Biochemist: The target is a MarR family transcriptional regulator.

Target sequence: MTVIEYIQENPDCSREDISLALGRSGVSISNELSRLLWNGLIVRTGEKNKMILYRVNNLPFGYNNPLSVMFNQLLKQVRKSDGD

Starting minibinder: SMPRLSKRELIRGLRLLLRMYRRAIRAKMRFIRASGKESEEEKEAILKQHDKGIEAFRKLIEEVIEEIRAQ

Structural biologist: Every structure and outcome here is computed, and none has been confirmed by experiment.

Biochemist: Would a binder with tryptophan in place of Ile61 and tyrosine in place of Glu41 be preferred over the starting design, our reference?

Structural biologist: No, the reference is predicted to bind better. Both sit on helix 2, Glu41 against the target's Thr2 and Ile61 against its Phe71. The larger rings may crowd these spots, but the mutant has no reliable pose to show it.

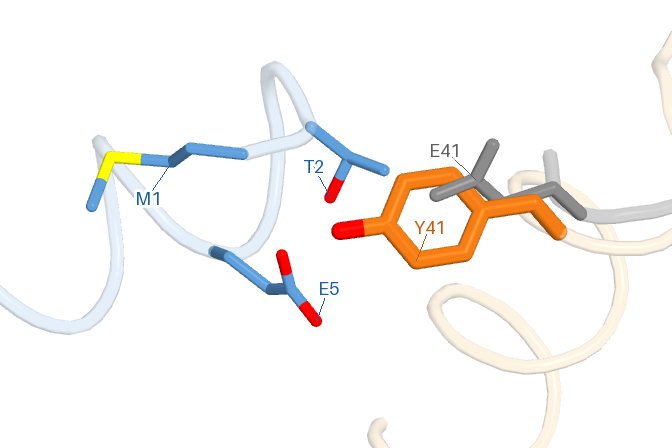
Tyrosine in place of Glu41 near the target's Met1, Thr2 and Glu5, with the old side chain gray, the new one orange and target residues blue. Dashes in these pictures mark polar contacts in a single prediction; the text follows the consensus of the predictions, so the two can differ.

Biochemist: How would you categorise tryptophan in place of Phe57 with phenylalanine in place of Leu60?

Structural biologist: Affinity-reducing, by prediction. On helix 2, both original residues touch the target's Phe71, and Phe57 also meets its Phe61. Extra bulk may overfill this aromatic patch, though the mutant's placement is uncertain.

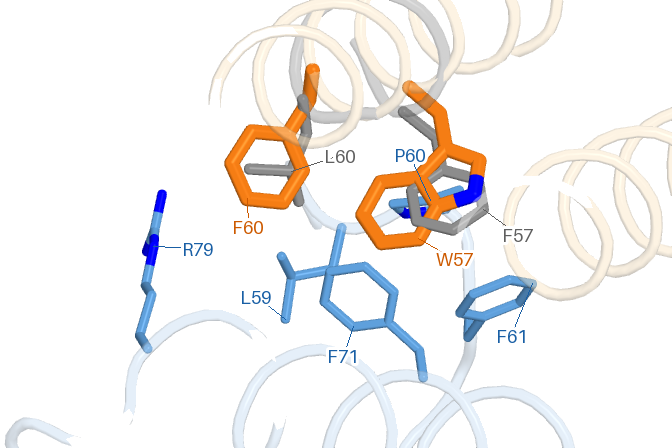
Tryptophan in place of Phe57 and phenylalanine in place of Leu60, near the target's Pro60, Phe61 and Phe71.

Biochemist: If methionine in place of Ile46 were the only difference, would binding remain the same?

Structural biologist: No, it is predicted to increase, and this becomes the reference. The helix 2 methionine keeps isoleucine's contacts with the target's Leu36 and Leu41 and also reaches its Asn39. A longer, flexible side chain probably fits better here, even though the binder's Glu42 loses its salt bridge to the target's Arg35.

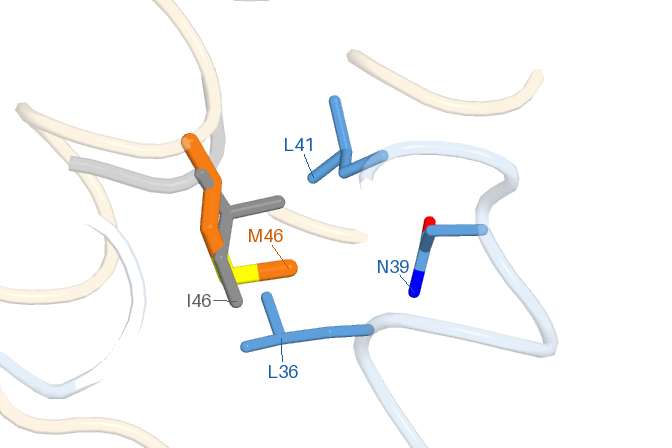
Methionine in place of Ile46, with the target's Leu36, Asn39 and Leu41.

Biochemist: Would glutamine in place of Leu14, lysine in place of Glu41 and leucine in place of Ile68 be preferred?

Structural biologist: No, the reference is expected to bind far better. Leu14, on helix 1, rests against the target's Phe71 and Leu74, Glu41 lies by its Thr2 and Glu5, and Ile68 meets its Val78. Polar glutamine on a hydrophobic surface is a plausible cause, but the edits come together and leave no dependable pose.

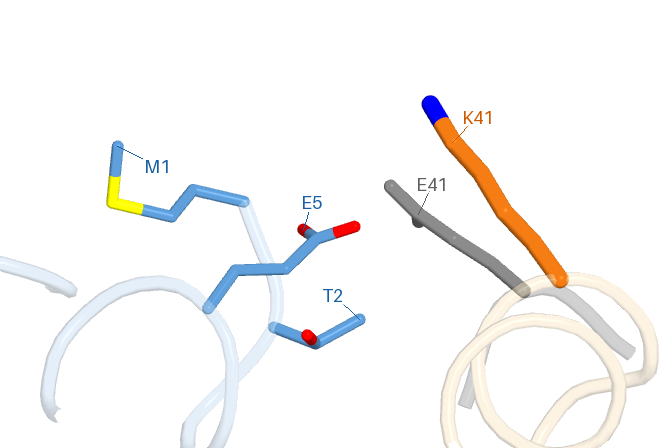
Lysine in place of Glu41 near the target's Met1, Thr2 and Glu5, with the mutant laid onto the earlier design's pose.

Biochemist: Which category fits serine in place of Arg4, valine in place of Phe57 and glycine in place of Glu67?

Structural biologist: Strongly affinity-reducing in the model, with no trustworthy pose. Arg4, in the opening loop, sits near the target's like-charged Lys80. Phe57 covers its Pro60, Phe61 and Phe71, while Glu67 forms a salt bridge with its Arg79. Glycine cannot make that bridge and may loosen helix 2, but its share of the loss is unknown.

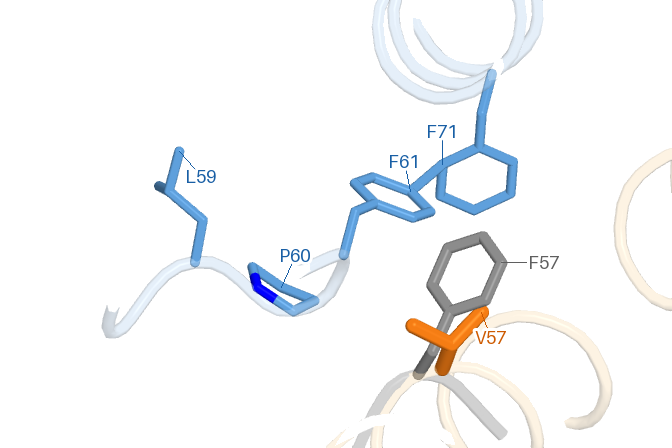
Valine in place of Phe57, near the target's Pro60, Phe61 and Phe71.

Biochemist: With only phenylalanine in place of Glu38, would binding stay the same?

Structural biologist: No, it is predicted to decrease. Glu38, in the loop between the helices, forms a salt bridge with the target's Arg35. An uncharged ring may suit this polar spot poorly, although where the mutant sits is unclear.

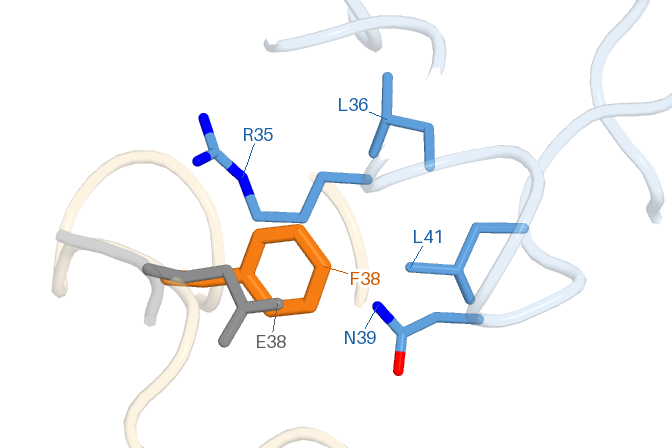
Phenylalanine in place of Glu38, near the target's Arg35, Leu36 and Asn39.

Biochemist: Would tyrosine in place of Leu18, glutamate in place of Lys37 and glutamine in place of Phe57 beat the reference?

Structural biologist: Yes, the mutant is predicted to bind better, and all three edits carry forward. Loop residue 37 goes from grazing the target's Arg35 to forming a salt bridge with it, as opposite charges allow. Gln57 gives up the target's Phe71, keeps its Pro60 and Phe61, and hydrogen-bonds to the Phe61 backbone. Tyr18, on helix 1, brushes that same ring, where leucine had no steady contact. No single edit can take the credit.

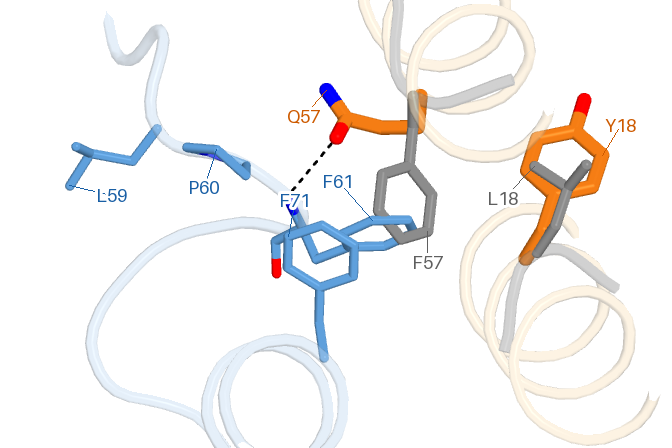
Glutamine in place of Phe57 and tyrosine in place of Leu18, near the target's Pro60, Phe61 and Phe71.

Biochemist: How would you class lysine in place of Arg4?

Structural biologist: Affinity-neutral, as computed, so the reference stands. Both side chains are positive and only skim the target's Gln77. The binder's neighbouring Leu5 stops packing against that glutamine, at no evident cost.

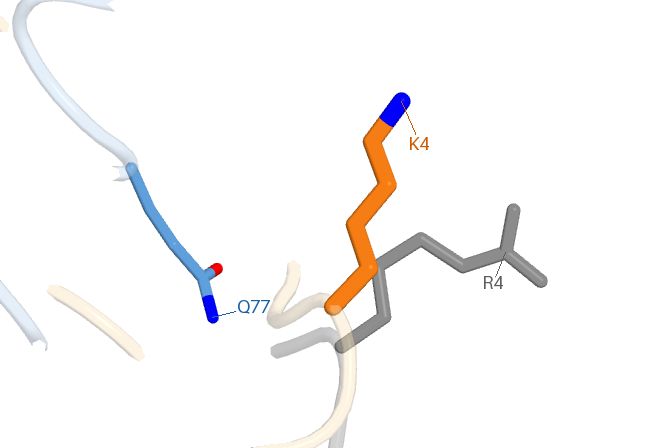
Lysine in place of Arg4, beside the target's Gln77.

Biochemist: With valine in place of Leu17, arginine in place of Phe31 and asparagine in place of Gly53, would binding be unchanged?

Structural biologist: No, it is expected to increase, and this is the new reference. On helix 1, the shorter Val17 keeps the target's Phe61 and Met70 but lets go of its Leu67 and Phe71. Residue 31 has no steady contact before or after, and Asn53, on helix 2, just reaches the target's Leu41 and Asn57. The binder's Leu10 and Tyr18 gain some packing, but the contacts don't clearly explain the improvement.

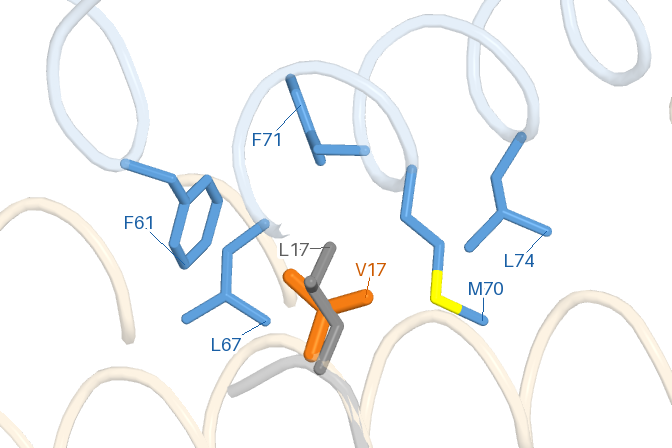
Valine in place of Leu17, with the target's Phe61, Leu67, Met70 and Phe71.

Biochemist: Would serine in place of Pro3 be preferred?

Structural biologist: No, neither is predicted to bind better, so proline stays. This loop residue hydrogen-bonds to the target's Gln77 through its own backbone, which serine does too, so the side chain seems to matter little.

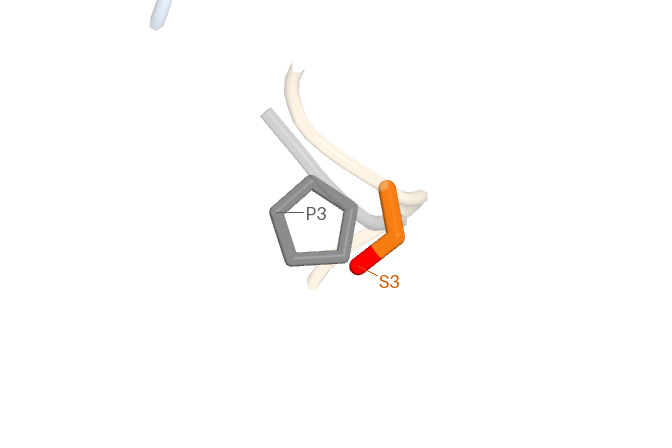
Serine in place of Pro3, with no target residue close enough to be drawn.

Biochemist: What category does tyrosine in place of Leu14 fall into?

Structural biologist: Sharply affinity-reducing, by prediction. Tyrosine keeps leucine's contacts with the target's Phe71 and Leu74, reaches its Val78, and hydrogen-bonds to the backbone of its Leu74 and Leu75. However, the binder's Leu10 loses the target's Leu74 and Gln77, and the binder's Tyr18 loses its packing. The bulky, polar-tipped ring probably disturbs its neighbours' fit.

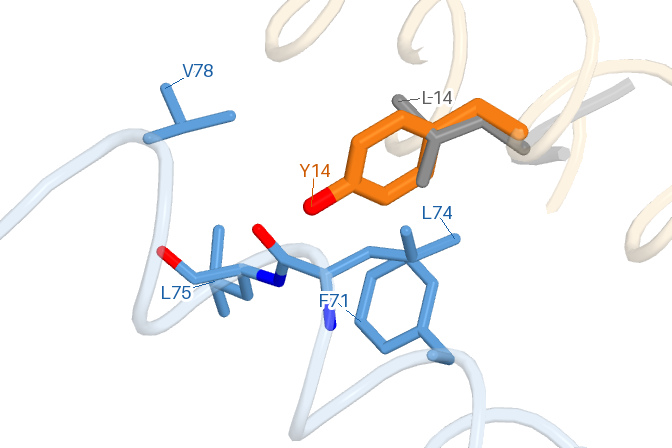
Tyrosine in place of Leu14, with the target's Phe71, Leu74, Leu75 and Val78.

Biochemist: If threonine in place of Ile32 and aspartate in place of Glu42 were the only differences, would binding hold steady?

Structural biologist: No, it is predicted to rise, and both edits join the reference. Residue 32, on helix 1, only grazes the target's Asn39 either way. The shorter Asp42, on helix 2, keeps the salt bridge to the target's Arg24 and trades contact with its Thr2 for a hydrogen bond to its Val3 backbone. The binder's Lys28 also shifts its hydrogen bond from the backbone of the target's Asn39 to that of Trp38. Either edit could be responsible.

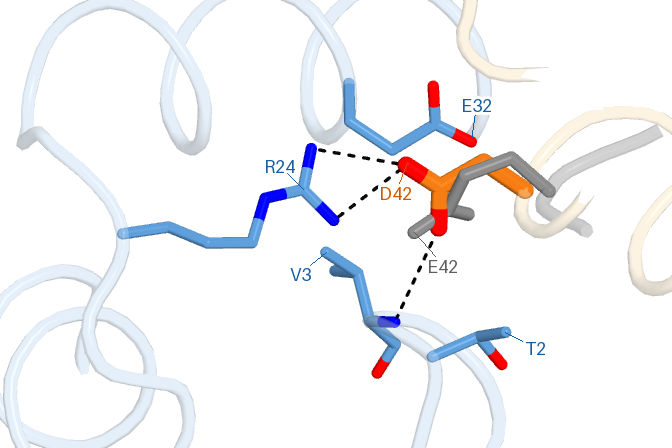
Aspartate in place of Glu42, with the target's Thr2, Val3, Arg24 and Glu32.

Biochemist: Would valine in place of Ile68 be favored?

Structural biologist: No, the two are modelled as binding about equally, and isoleucine stays. Near the end of helix 2, either branched hydrophobic residue meets the target's Val78, so the extra carbon seems dispensable.

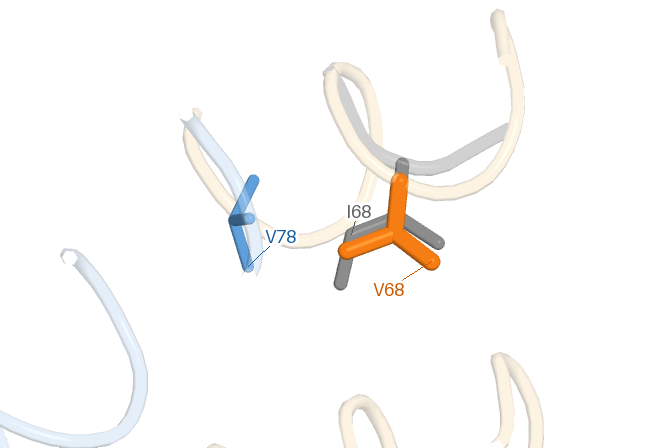
Valine in place of Ile68, against the target's Val78.

Biochemist: How would you categorise glutamate in place of Ala24, glutamate in place of Asp42 and valine in place of Ile68?

Structural biologist: Affinity-neutral in the prediction, leaving the reference unchanged. Glu24, on helix 1, brushes the target's Leu67, where alanine had no steady contact, and Val68 still meets its Val78. Glu42 loses the bond to the target's Val3 but keeps the salt bridge to its Arg24. That suggests either acid can serve, unless the other edits mask a cost.

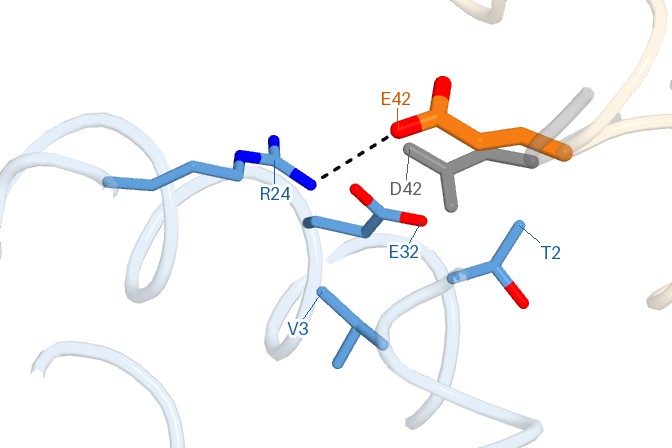
Glutamate in place of Asp42, with the target's Thr2, Val3, Arg24 and Glu32.

Biochemist: Would binding remain the same with just alanine in place of Lys28?

Structural biologist: No, it is predicted to fall steeply. From helix 1, lysine lies against the target's Trp38 and Asn39 and hydrogen-bonds to the Trp38 backbone. Alanine holds neither, presumably for lack of reach. The binder's Arg31, which by now rests on that tryptophan, loses it too, and its Asp42 loses the salt bridge.

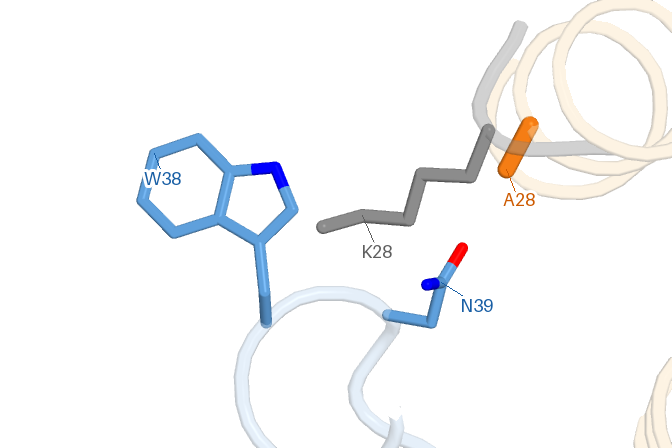
Alanine in place of Lys28, near the target's Trp38 and Asn39.

Biochemist: Would tyrosine in place of Asn53 be preferred over the reference?

Structural biologist: No, the reference is predicted to bind much better. Asparagine only skims the target's Leu41, whereas tyrosine presses against its Leu41, Asn57 and Pro60 and hydrogen-bonds to their loop's backbone at Leu41 and Asn57. Meanwhile the binder's Lys28 loses the target's Trp38, and its Gln49 loses a hydrogen bond to the target's Gln8. The ring may act as a wedge.

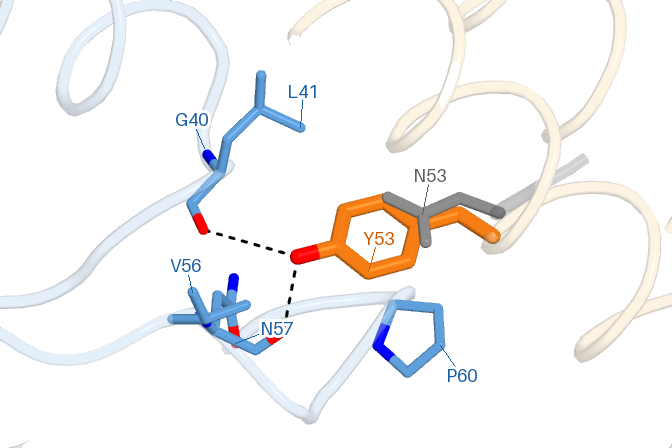
Tyrosine in place of Asn53, with the target's Leu41, Asn57 and Pro60.

Biochemist: On the present reference, how would you class phenylalanine in place of Glu38?

Structural biologist: Strongly affinity-reducing, as computed. Glu38 now lies against the target's Glu32 and Arg35 without a salt bridge, so losing that bridge cannot explain both results. Phenylalanine keeps only the arginine contact, while the binder's Lys28 and Arg31 both slip off the target's Trp38. The ring probably unsettles this region.

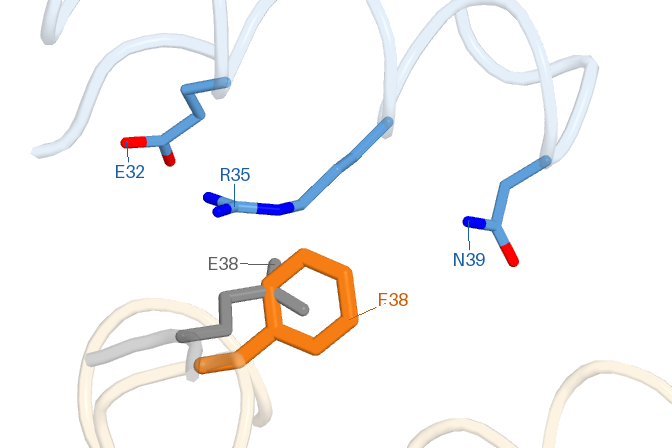
Phenylalanine in place of Glu38, with the target's Glu32, Arg35 and Asn39.

Biochemist: With tyrosine in place of Arg4 and phenylalanine in place of Lys28, would binding stay level?

Structural biologist: No, it is expected to decrease. Tyr4 still only grazes the target's Gln77, and now its Lys80. Phe28 keeps contact with the target's Trp38 and Asn39 but cannot make lysine's hydrogen bond, and the binder's Arg31 loses the tryptophan. Alongside the alanine result, this suggests both length and a polar tip matter at 28, though the tyrosine may contribute.

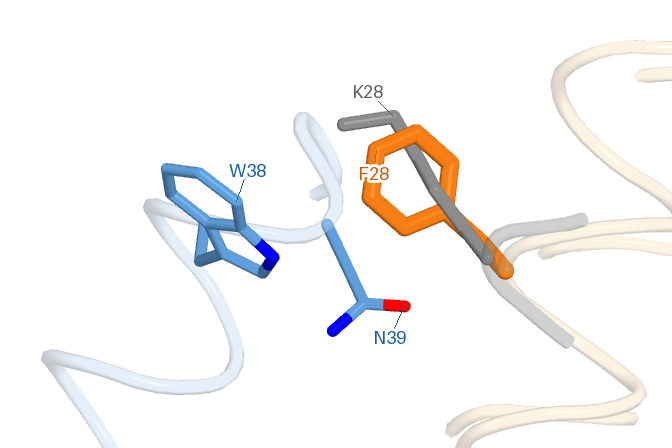
Phenylalanine in place of Lys28, with the target's Trp38 and Asn39.

Biochemist: Which design is best overall?

Structural biologist: The one carrying Val17, Tyr18, Arg31, Thr32, Glu37, Asp42, Met46, Asn53 and Gln57. It has a confident modelled interface and is predicted to bind far better than the start.

Final sequence: SMPRLSKRELIRGLRLVYRMYRRAIRAKMRRTRASGEESEEDKEAMLKQHDKNIEAQRKLIEEVIEEIRAQ

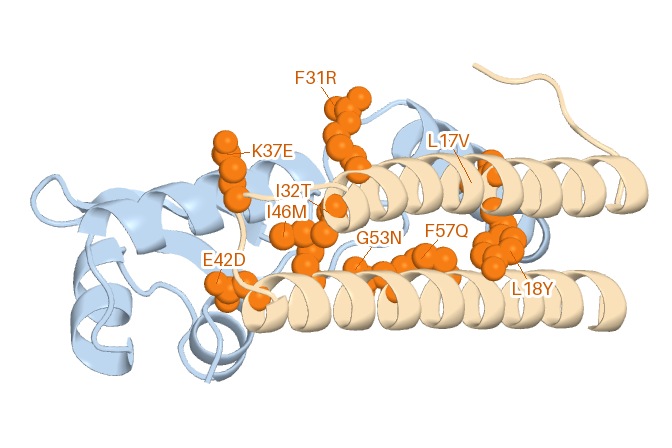
The whole final complex, with the target pale blue, the binder pale orange and side chains that differ from the start as orange spheres.

Biochemist: So what does this target want from a binder?

Structural biologist: The predictions favor aliphatic side chains at binder positions 10, 14, 17, 60, 61, 64 and 68, covering the target's hydrophobic surface around Phe61, Phe71, Leu74 and Val78. They also favor methionine at 46 against its Leu36 and Leu41, lysine at 28 against its Trp38, and an acid at 42 facing its Arg24. The binder's Gln49 and Glu67 keep their polar links to the target's Gln8 and Arg79, while Glu37 and Gln57 have support only as part of a group.

Serine at binder position 3, lysine at 4 and valine at 68 appear tolerated. The predictions argue against alanine at 28 and against large rings at 14, 38 and 53, where even new contacts come with losses elsewhere in the interface.